The target was a Sigma 54 modulation/S30EA-like ribosomal protein from Pseudomonadota.

Target sequence: MRIKISTDNSMDGSEGLANAIRDLVQNELTNLEDHISSIEVHLSNPVGGTKGETEKHCMLEARLKGQKPTVVTHTALTAEQAAKGAASKMKSSLGSILGKQGDDHQSIRGDLEG

Starting nanobody, numbered sequentially along the chain: QVQLVESGGGLVQAGDSLRLSCAASGRTSRIVLMAWFRQAPGKEREFVAAILRLSDSTYYADSVRGRFTISKDNAKNTVNLRMNSLKSEDTAIYYCAAAIPSTIIMSNLEGQVDYWGQGTQVTVSS

Predicted complex (target, then binder):
């Protein structure tokens, strides 16, 4: 499963942040990785945010093998929280798609906990 | 609330180029994707092109791939459609569209559009 991290030019693009985000996304989606061909993660500061608090926005674009992409977004107070929320939404969305395809494997209901 | 206003439509000759623009206003910060759809007289509205707001990803209908280019200017909250090599079959009302949901499945984009513009007429004469 290939994960590409991108940041808006308004974000501090530290290597430590990128690695932390990659790990969060990898860990959340690990049970689906055999089905996923690629993930793109885009982090940004939303334009027009409320003064006093800086929100972070995460957009994930993921492709199941041989399919058009699914896109999810999440906004939170930190980049890590935004990425974790987006990854959780993606896990749910891809799980639902795989269930509808009539996959005879039933691991979708039995998410592993750590 | 989001408002979308299209501009740039008109009457052109086959083979000509035309540029449509869509300006978004209001609470635009939650927009995930902007798109163009079109509807010819007596036909169903069809997808033309889409662009993700926060990435470089673009998507095109097969009928326009290679001739049309969608682009964005996030600083101005605008999306543009450059239409080259226009054909009479491209005659339609072109609608700007915006999608906000936190999950978008690209294979069914029209059903996930939250806001539509009023449309701008493009007429291609032979």
């Amino acid at each position: 499963m290939r994960i590409k991290i991108s940041t808006d030019n308004s974000m501090d693009g530290s290597e430590g942040l990128a690695n932390a985000i990659r790990d969060l996304v990898q860990n959340e989606l690990t049970n689906l990785e055999d089905h996923i061909s690629s993930i793109e993660v885009h982090l940004s500061n939303p334009v027009g945010g409320t003064k006093g608090e800086t929100e972070k926005h995460c957009m994930l674009e993921a492709r199941l093998k041989g399919q058009k992409p699914t896109v999810v977004t999440h906004t939170a107070l930190t980049a890590e929280q935004a990425a974790k929320g987006a990854a959780s939404k993606m896990k749910s969305s891809l799980g639902s798609i795989l269930g509808k395809q009539g996959d005879d494997h039933q691991s979708i209901r039995g998410d592993l906990e750590g | 609330q989001v408002q979308l206003v299209e501009s740039g439509g008109g009457l052109v000759q086959a083979g000509d180029s035309l540029r449509l623009s869509c300006a978004a206003s209001g609470r635009t910060s939650r927009i995930v994707l902007m798109a163009w759809f079109r509807q010819a007289p007596g036909k169903e509205r069809e997808f033309v092109a889409a662009i993700l707001r926060l990435s470089d990803s673009t998507y095109y209908a097969d009928s326009v791939r290679g001739r049309f280019t969608i682009s964005k200017d996030n600083a101005k909250n605008t999306v543009n459609l450059r239409m080259n090599s226009l054909k009479s079959e491209d005659t339609a009302i072109y609608y700007c569209a915006a999608a906000i949901p936190s999950t978008i499945i690209m294979s069914n984009l029209e059903g996930q559009v939250d806001y539509w513009g009023q449309g701008t007429q493009v007429t291609v004469s032979s």

All structures and changes in binding described here were predicted by computation, and none was measured.

The first mutant, S55K, altered a CDR2 serine that only grazed the target's M59. With this swap in place, the nanobody was predicted to bind more loosely than the starting design, which remained the incumbent. The mutant could not be placed on the target with confidence, so the cause is uncertain. A long, charged lysine may have been hard to accommodate beside the nonpolar methionine.

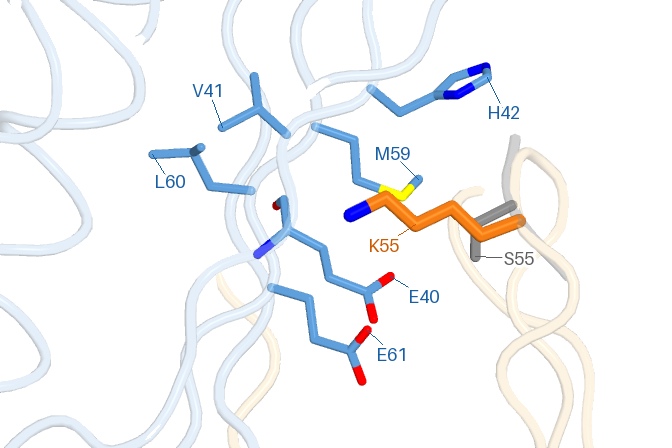
Close-up of S55K near target residues E40, H42, M59 and E61, with the old side chain in gray, the new one in orange and the target's residues in blue. In every panel, a dashed line is a polar contact in that particular model; only those that persist from model to model count as bonds in the text.

S55D replaced the same serine, at the edge of the target's M59, with an acid. The predicted verdict was a loss, and the swap was discarded. Again no reliable pose emerged. Aspartate could have been repelled by the target's nearby E40 and E61, but since both charges fared poorly, the simpler inference is that this position tolerated neither a charge nor the added bulk.

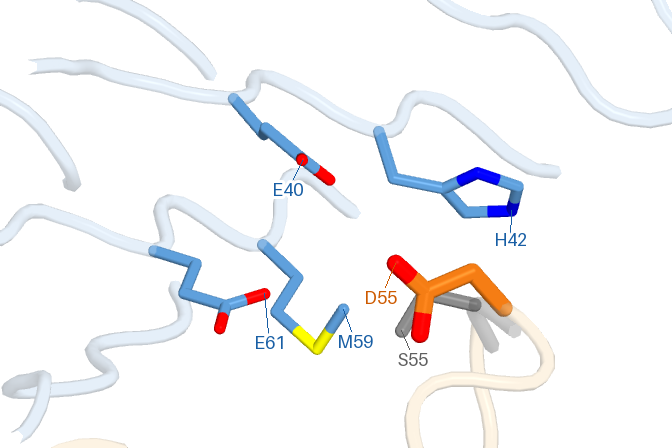
Close-up of S55D, laid onto the earlier design's pose, with target residues E40, H42, M59 and E61.

In CDR3, I105N exchanged an isoleucine that lay in marginal contact with the target's P69, T70 and I97. Against the incumbent, its computed binding was judged about equivalent, so isoleucine stayed. The asparagine rested against I97, on a target helix. That a small polar residue could stand in suggests that the isoleucine's hydrophobic surface had contributed little.

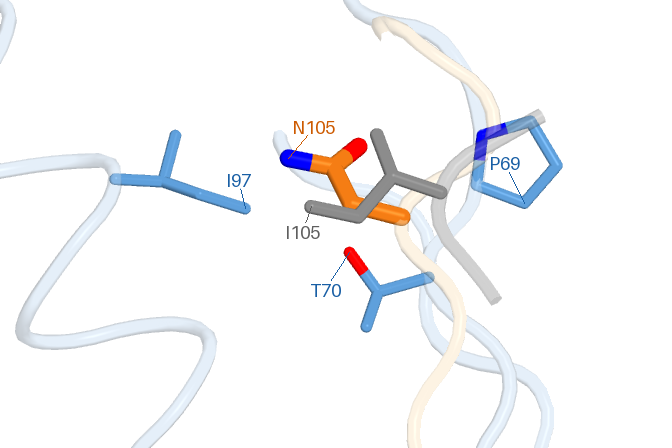
Close-up of I105N with target residues P69, T70 and I97.

R30T removed a CDR1 arginine that had no persistent contact with the target. This mutant showed essentially no change in predicted affinity and was not retained. Threonine likewise formed no lasting contact, so the position probably lay outside the working interface, where length and charge mattered little.

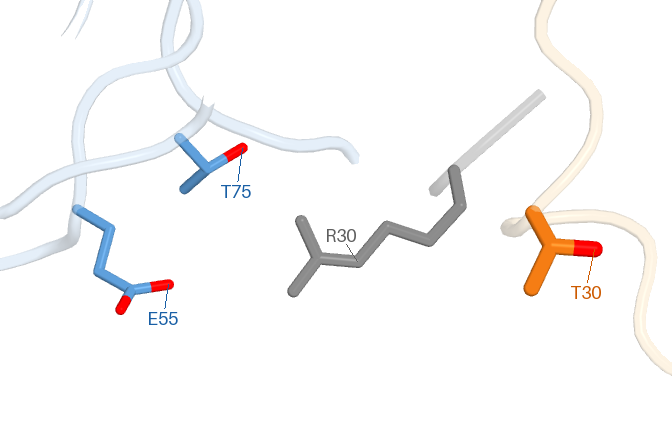
Close-up of R30T with target residues E55 and T75.

The neighbouring CDR1 swap, S29A, took the hydroxyl from a serine that brushed V47 in a target loop. It rendered the nanobody neither more nor less potent in modelled binding, and the incumbent stood. Alanine made no consistent contact, which implies that the glancing touch on V47 had been dispensable.

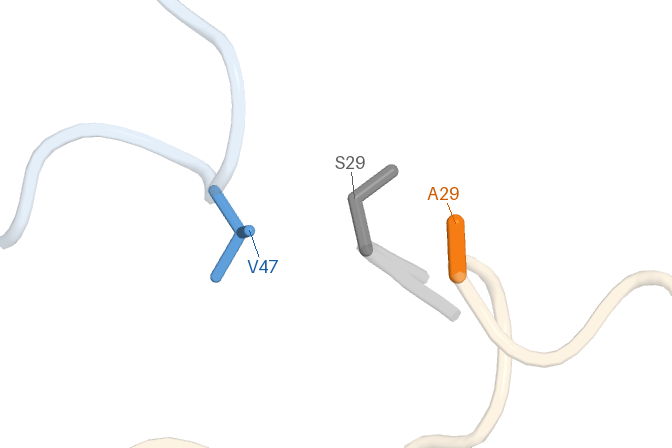
Close-up of S29A with target residue V47.

S57K changed a CDR2 serine that was hydrogen-bonded to E61, on a strand of the target. Compared with the incumbent, the mutant was predicted to bind more strongly, and it took over that role. The lysine formed salt bridges with the target's E40 and E61 and lay against M59, while elsewhere the binder's S107 came into contact with the target's K68. Lysine probably suited this site because its hydrocarbon stem could cover the methionine while its amino group reached both acids. The same residue had fared poorly at binder position 55, so a positive charge apparently helped only when suitably placed.

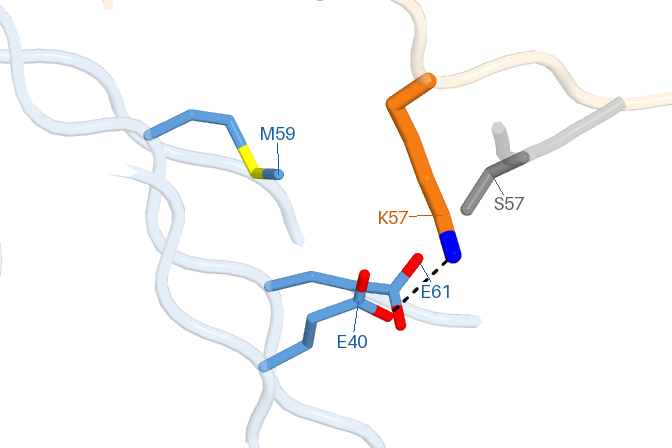
Close-up of S57K with target residues E40, M59 and E61.

On this new background, I104F enlarged a CDR3 residue whose backbone was hydrogen-bonded to that of the target's V71. Once phenylalanine was introduced, the nanobody was expected to bind more loosely, and the swap was rejected. The complex could no longer be modelled with confidence. Backbone pairing requires two chains to lie close and in register, and a rigid aromatic ring may have been too bulky to allow that.

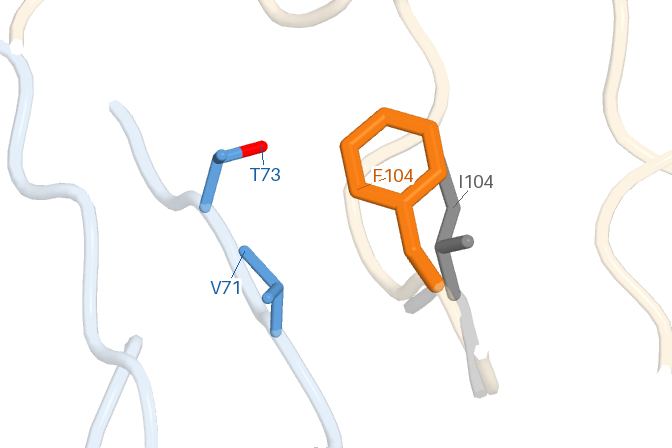
Close-up of I104F with target residues V71 and T73.

S102D concerned a CDR3 serine that paired through its backbone with the target's T73 and also hydrogen-bonded to K89, on a helix. The computed verdict was neutral, and serine was kept. Aspartate preserved the backbone bond, lay against K89 and formed a salt bridge with it. The lack of a gain may reflect the cost of stripping water from two charged groups, which can cancel the advantage of an ion pair over an existing hydrogen bond.

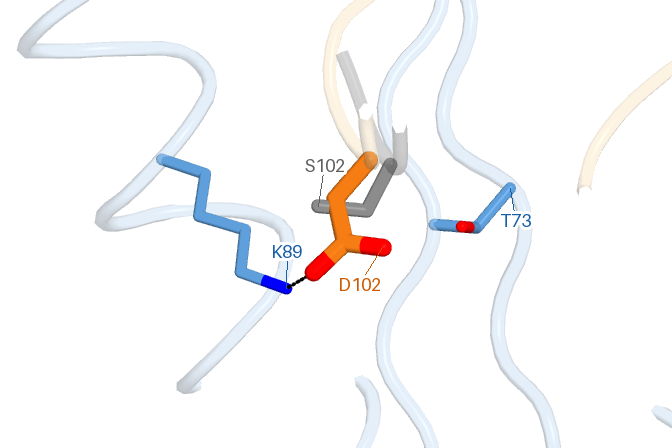
Close-up of S102D with target residues T73 and K89.

L54T shortened a CDR2 leucine that sat against the target's P46 and H57. Its predicted binding was judged worse than the incumbent's, and it was set aside. Threonine still met H57 but lost P46. A side chain that branches so close to the backbone probably lacked the reach to engage both the target's strand and the adjoining loop.

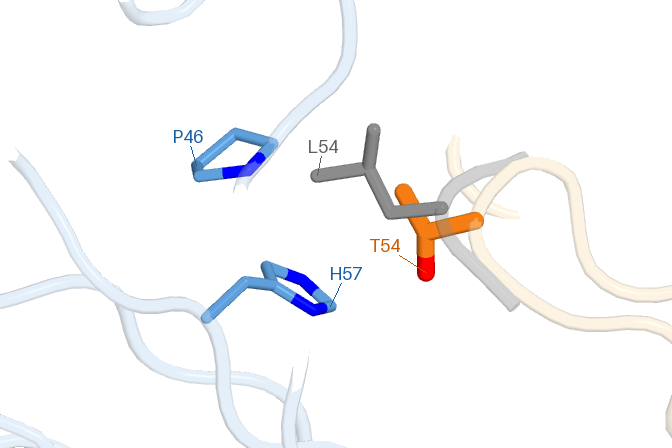
Close-up of L54T with target residues P46 and H57.

Y59L replaced a CDR2 tyrosine that hydrogen-bonded to the target's E61 and leaned on V71. The mutant showed a large loss in predicted affinity, so tyrosine remained. No trustworthy pose was obtained. Leucine has neither a hydroxyl to offer the glutamate nor a flat ring to span the neighbouring surface, and both losses may have counted, although this swap could not separate them.

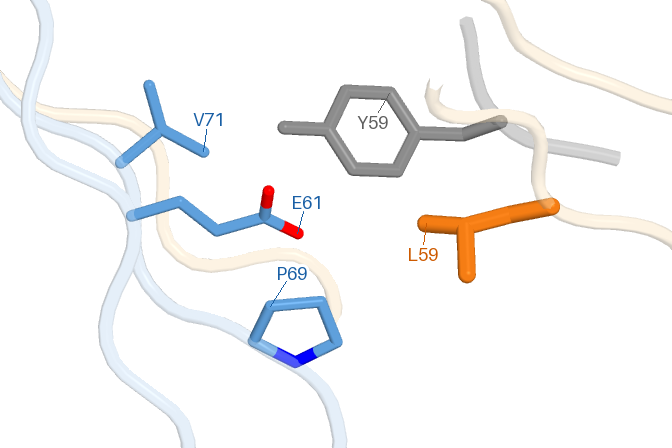
Close-up of Y59L with target residues E61, P69 and V71.

M106L altered a CDR3 methionine that both rested on the target's P69 and shared a backbone hydrogen bond with it. The swap rendered the nanobody less potent in modelled binding and was dropped. Leucine kept both interactions, so the contacts did not explain the result. The unbranched, flexible methionine may simply have fitted the surface more closely.

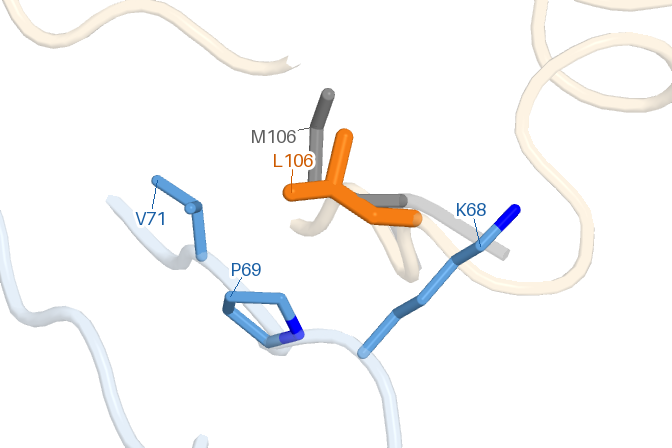
Close-up of M106L with target residues K68, P69 and V71.

S102W put tryptophan in place of the serine that bonded to the target's T73 backbone and to K89. Relative to the incumbent, binding was predicted to be far weaker, and the mutant was discarded. It had no dependable placement on the target. Given that aspartate had been tolerated, the likely problem was size: an indole ring may not have fitted between the target's strand and helix without disturbing the backbone pairing.

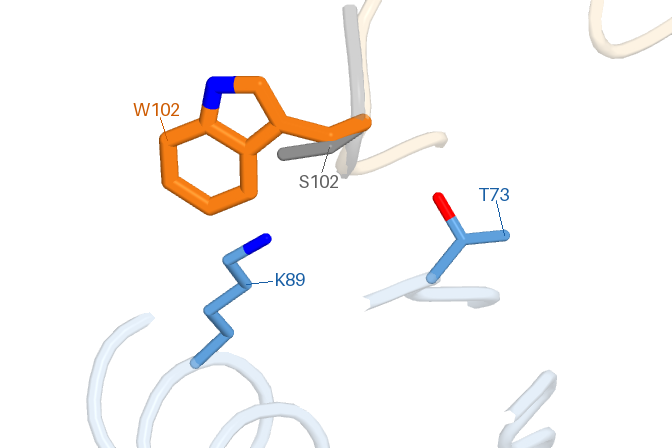
Close-up of S102W with target residues T73 and K89.

L52M exchanged a CDR2 leucine seated on the target's M59 and V71. With methionine there, the nanobody was predicted to bind more tightly, and this mutant became the incumbent, carrying both L52M and S57K. The new residue touched the same two partners, so no added contact accounted for the gain. As at binder position 106, methionine was preferred to leucine, perhaps because a flexible chain adapted better to a nonpolar patch.

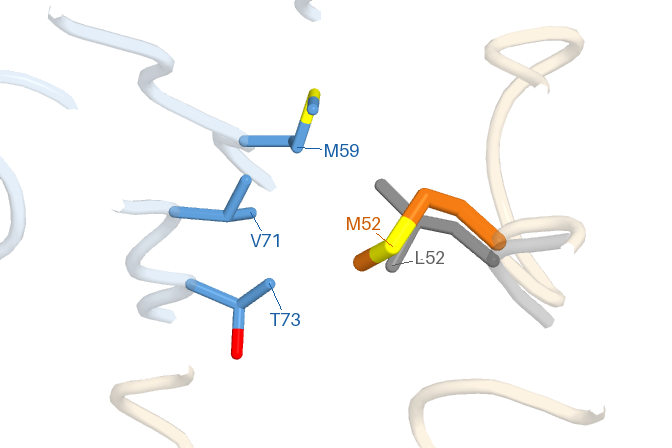
Close-up of L52M with target residues M59, V71 and T73.

I104P introduced proline at the CDR3 position whose backbone paired with the target's V71. The predicted verdict was a heavy loss, and isoleucine was retained. The pose was too uncertain to inspect, but proline lacks an amide hydrogen and constrains the backbone, either of which could disrupt strand-like pairing. Together with the phenylalanine result, this suggested that the position needed both a normal backbone and a side chain of moderate size.

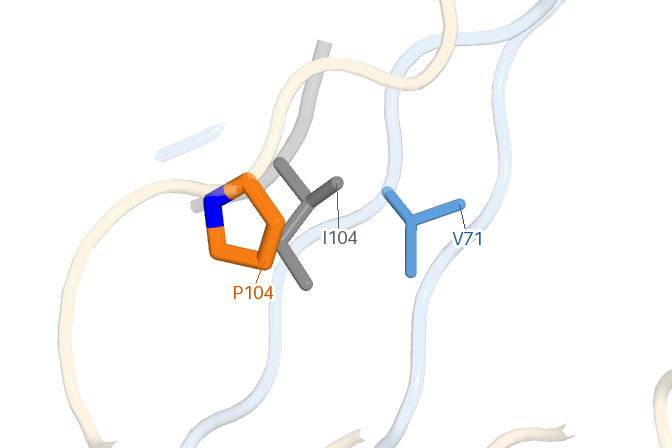
Close-up of I104P, laid onto the earlier design's pose, with target residue V71.

L54N revisited the leucine that covered the target's P46 and H57, and whose backbone in this incumbent hydrogen-bonded to S44. Its computed binding was judged comparable to the incumbent's, and the swap was not carried forward. Asparagine gave up the S44 and P46 contacts, but lay against the target's V47 and H57 and formed hydrogen bonds to H57 and to the V47 backbone. These polar interactions plausibly repaid what was lost. Unlike threonine, asparagine had found another way to engage both loop and strand.

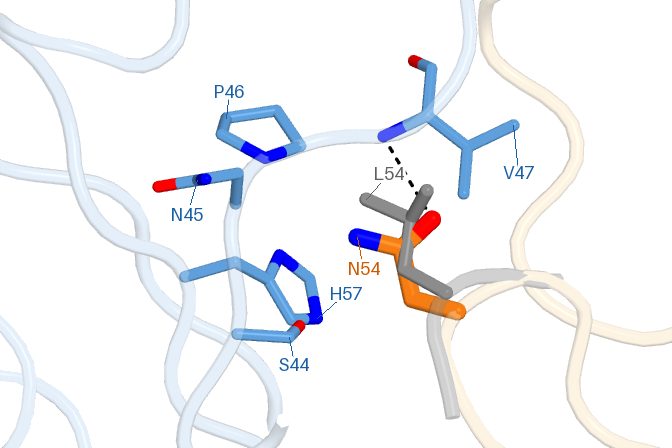
Close-up of L54N with target residues S44, P46, V47 and H57.

I105Q replaced the CDR3 isoleucine, which now rested against the target's I97. The mutant showed a large gain in predicted affinity and became the incumbent, adding I105Q to L52M and S57K. Glutamine also rested against I97, so the contacts in this model did not account for the size of the effect. Asparagine had been neutral here, albeit on an earlier background. Glutamine's extra methylene may have let it keep nonpolar contact while extending its amide toward polar groups on the target helix, such as S93.

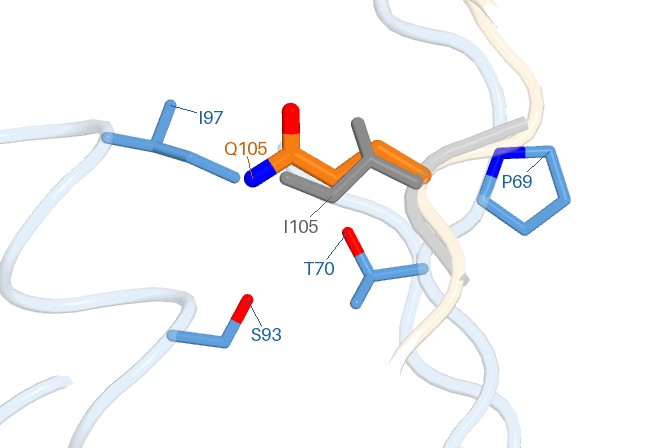
Close-up of I105Q with target residues P69, T70, S93 and I97.

T103V substituted a methyl group for the hydroxyl of a CDR3 threonine lying on the target's V72. It left the nanobody about as potent in modelled binding as before, and the incumbent was unchanged. Valine kept the V72 contact and added one with the target's K89. The two residues have nearly the same shape and both favor extended backbones, so shape probably mattered more here than polarity.

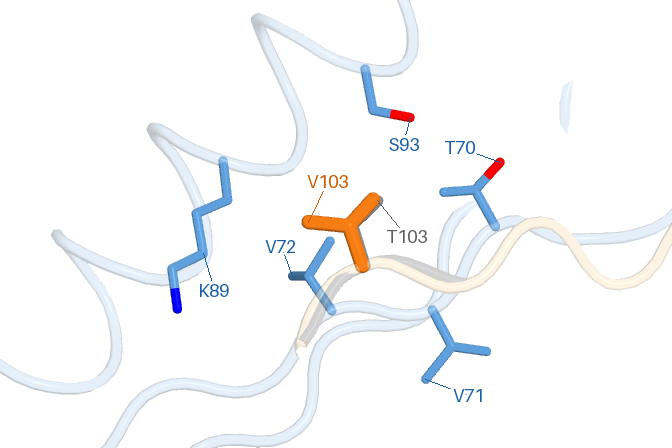
Close-up of T103V with target residues V71, V72, K89 and S93.

The mutant L54M/S55A/T103V/S107A combined swaps in CDR2 and CDR3. In the incumbent, the binder's L54 bonded through its backbone to the target's S44 and covered P46 and H57, while S55 skimmed the target's H42 and M59. The binder's T103 lay on V72, and its S107 only just reached the target's K68 and P69. Against the incumbent, the combination was predicted to bind more strongly, and all four swaps were adopted.

M54 preserved the leucine's contacts, and V103 again met both V72 and K89 of the target. A55 settled against the target's H42 and M59, and A107 against K68. Replacing two loosely engaged serines with alanine may have allowed closer nonpolar contact without burying a hydroxyl, which would be consistent with the poor showing of larger, charged residues at position 55. No single swap could be credited, however, and the only one tried alone, T103V, had been neutral.

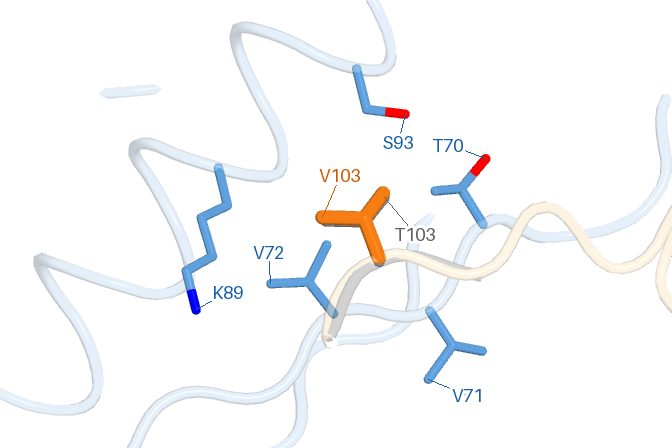
Close-up of T103V, one swap of the combined mutant, with target residues V71, V72, K89 and S93.

This mutant was the best design overall, differing from the start by L52M/L54M/S55A/S57K/T103V/I105Q/S107A. It was predicted to bind far better than the starting nanobody, and its interface was modelled with confidence. In that model the binder's Q105 also hydrogen-bonded to the target's S93, lending some support to the suggested role of its amide.

Final sequence: QVQLVESGGGLVQAGDSLRLSCAASGRTSRIVLMAWFRQAPGKEREFVAAIMRMADKTYYADSVRGRFTISKDNAKNTVNLRMNSLKSEDTAIYYCAAAIPSVIQMANLEGQVDYWGQGTQVTVSS

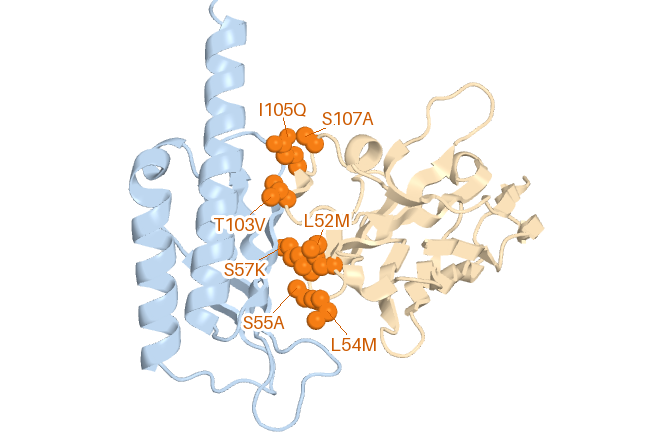
The whole final complex, with the target in pale blue, the binder in pale orange and the side chains that differ from the start as orange spheres.

Taken together, the predictions favored a binder whose CDR3 ran alongside the target from P69 to T73, with the backbones of binder positions 102, 104 and 106 bonded to T73, V71 and P69, respectively. Along this stretch they favored a small polar residue at 102 facing the target's K89, threonine or valine at 103, isoleucine at 104 and methionine at 106. Glutamine at 105, directed toward the target's S93 and I97, gave the largest predicted gain of any single swap.

In CDR2, they favored lysine at 57 to reach the target's E40 and E61, tyrosine at 59 to bond with E61, and methionine at 52 over the target's M59 and V71. Position 54 appeared to need a side chain able to engage both the target's H57 and its P46–V47 loop, as leucine, methionine and asparagine did. Alanine at binder positions 55 and 107 was supported only in combination, and the swaps at CDR1 positions 29 and 30 made no appreciable difference. The predictions argued against charge at 55, threonine at 54, leucine at 59 or 106, bulky aromatic rings at 102 or 104, and proline at 104, where CDR3 paired with the target's backbone.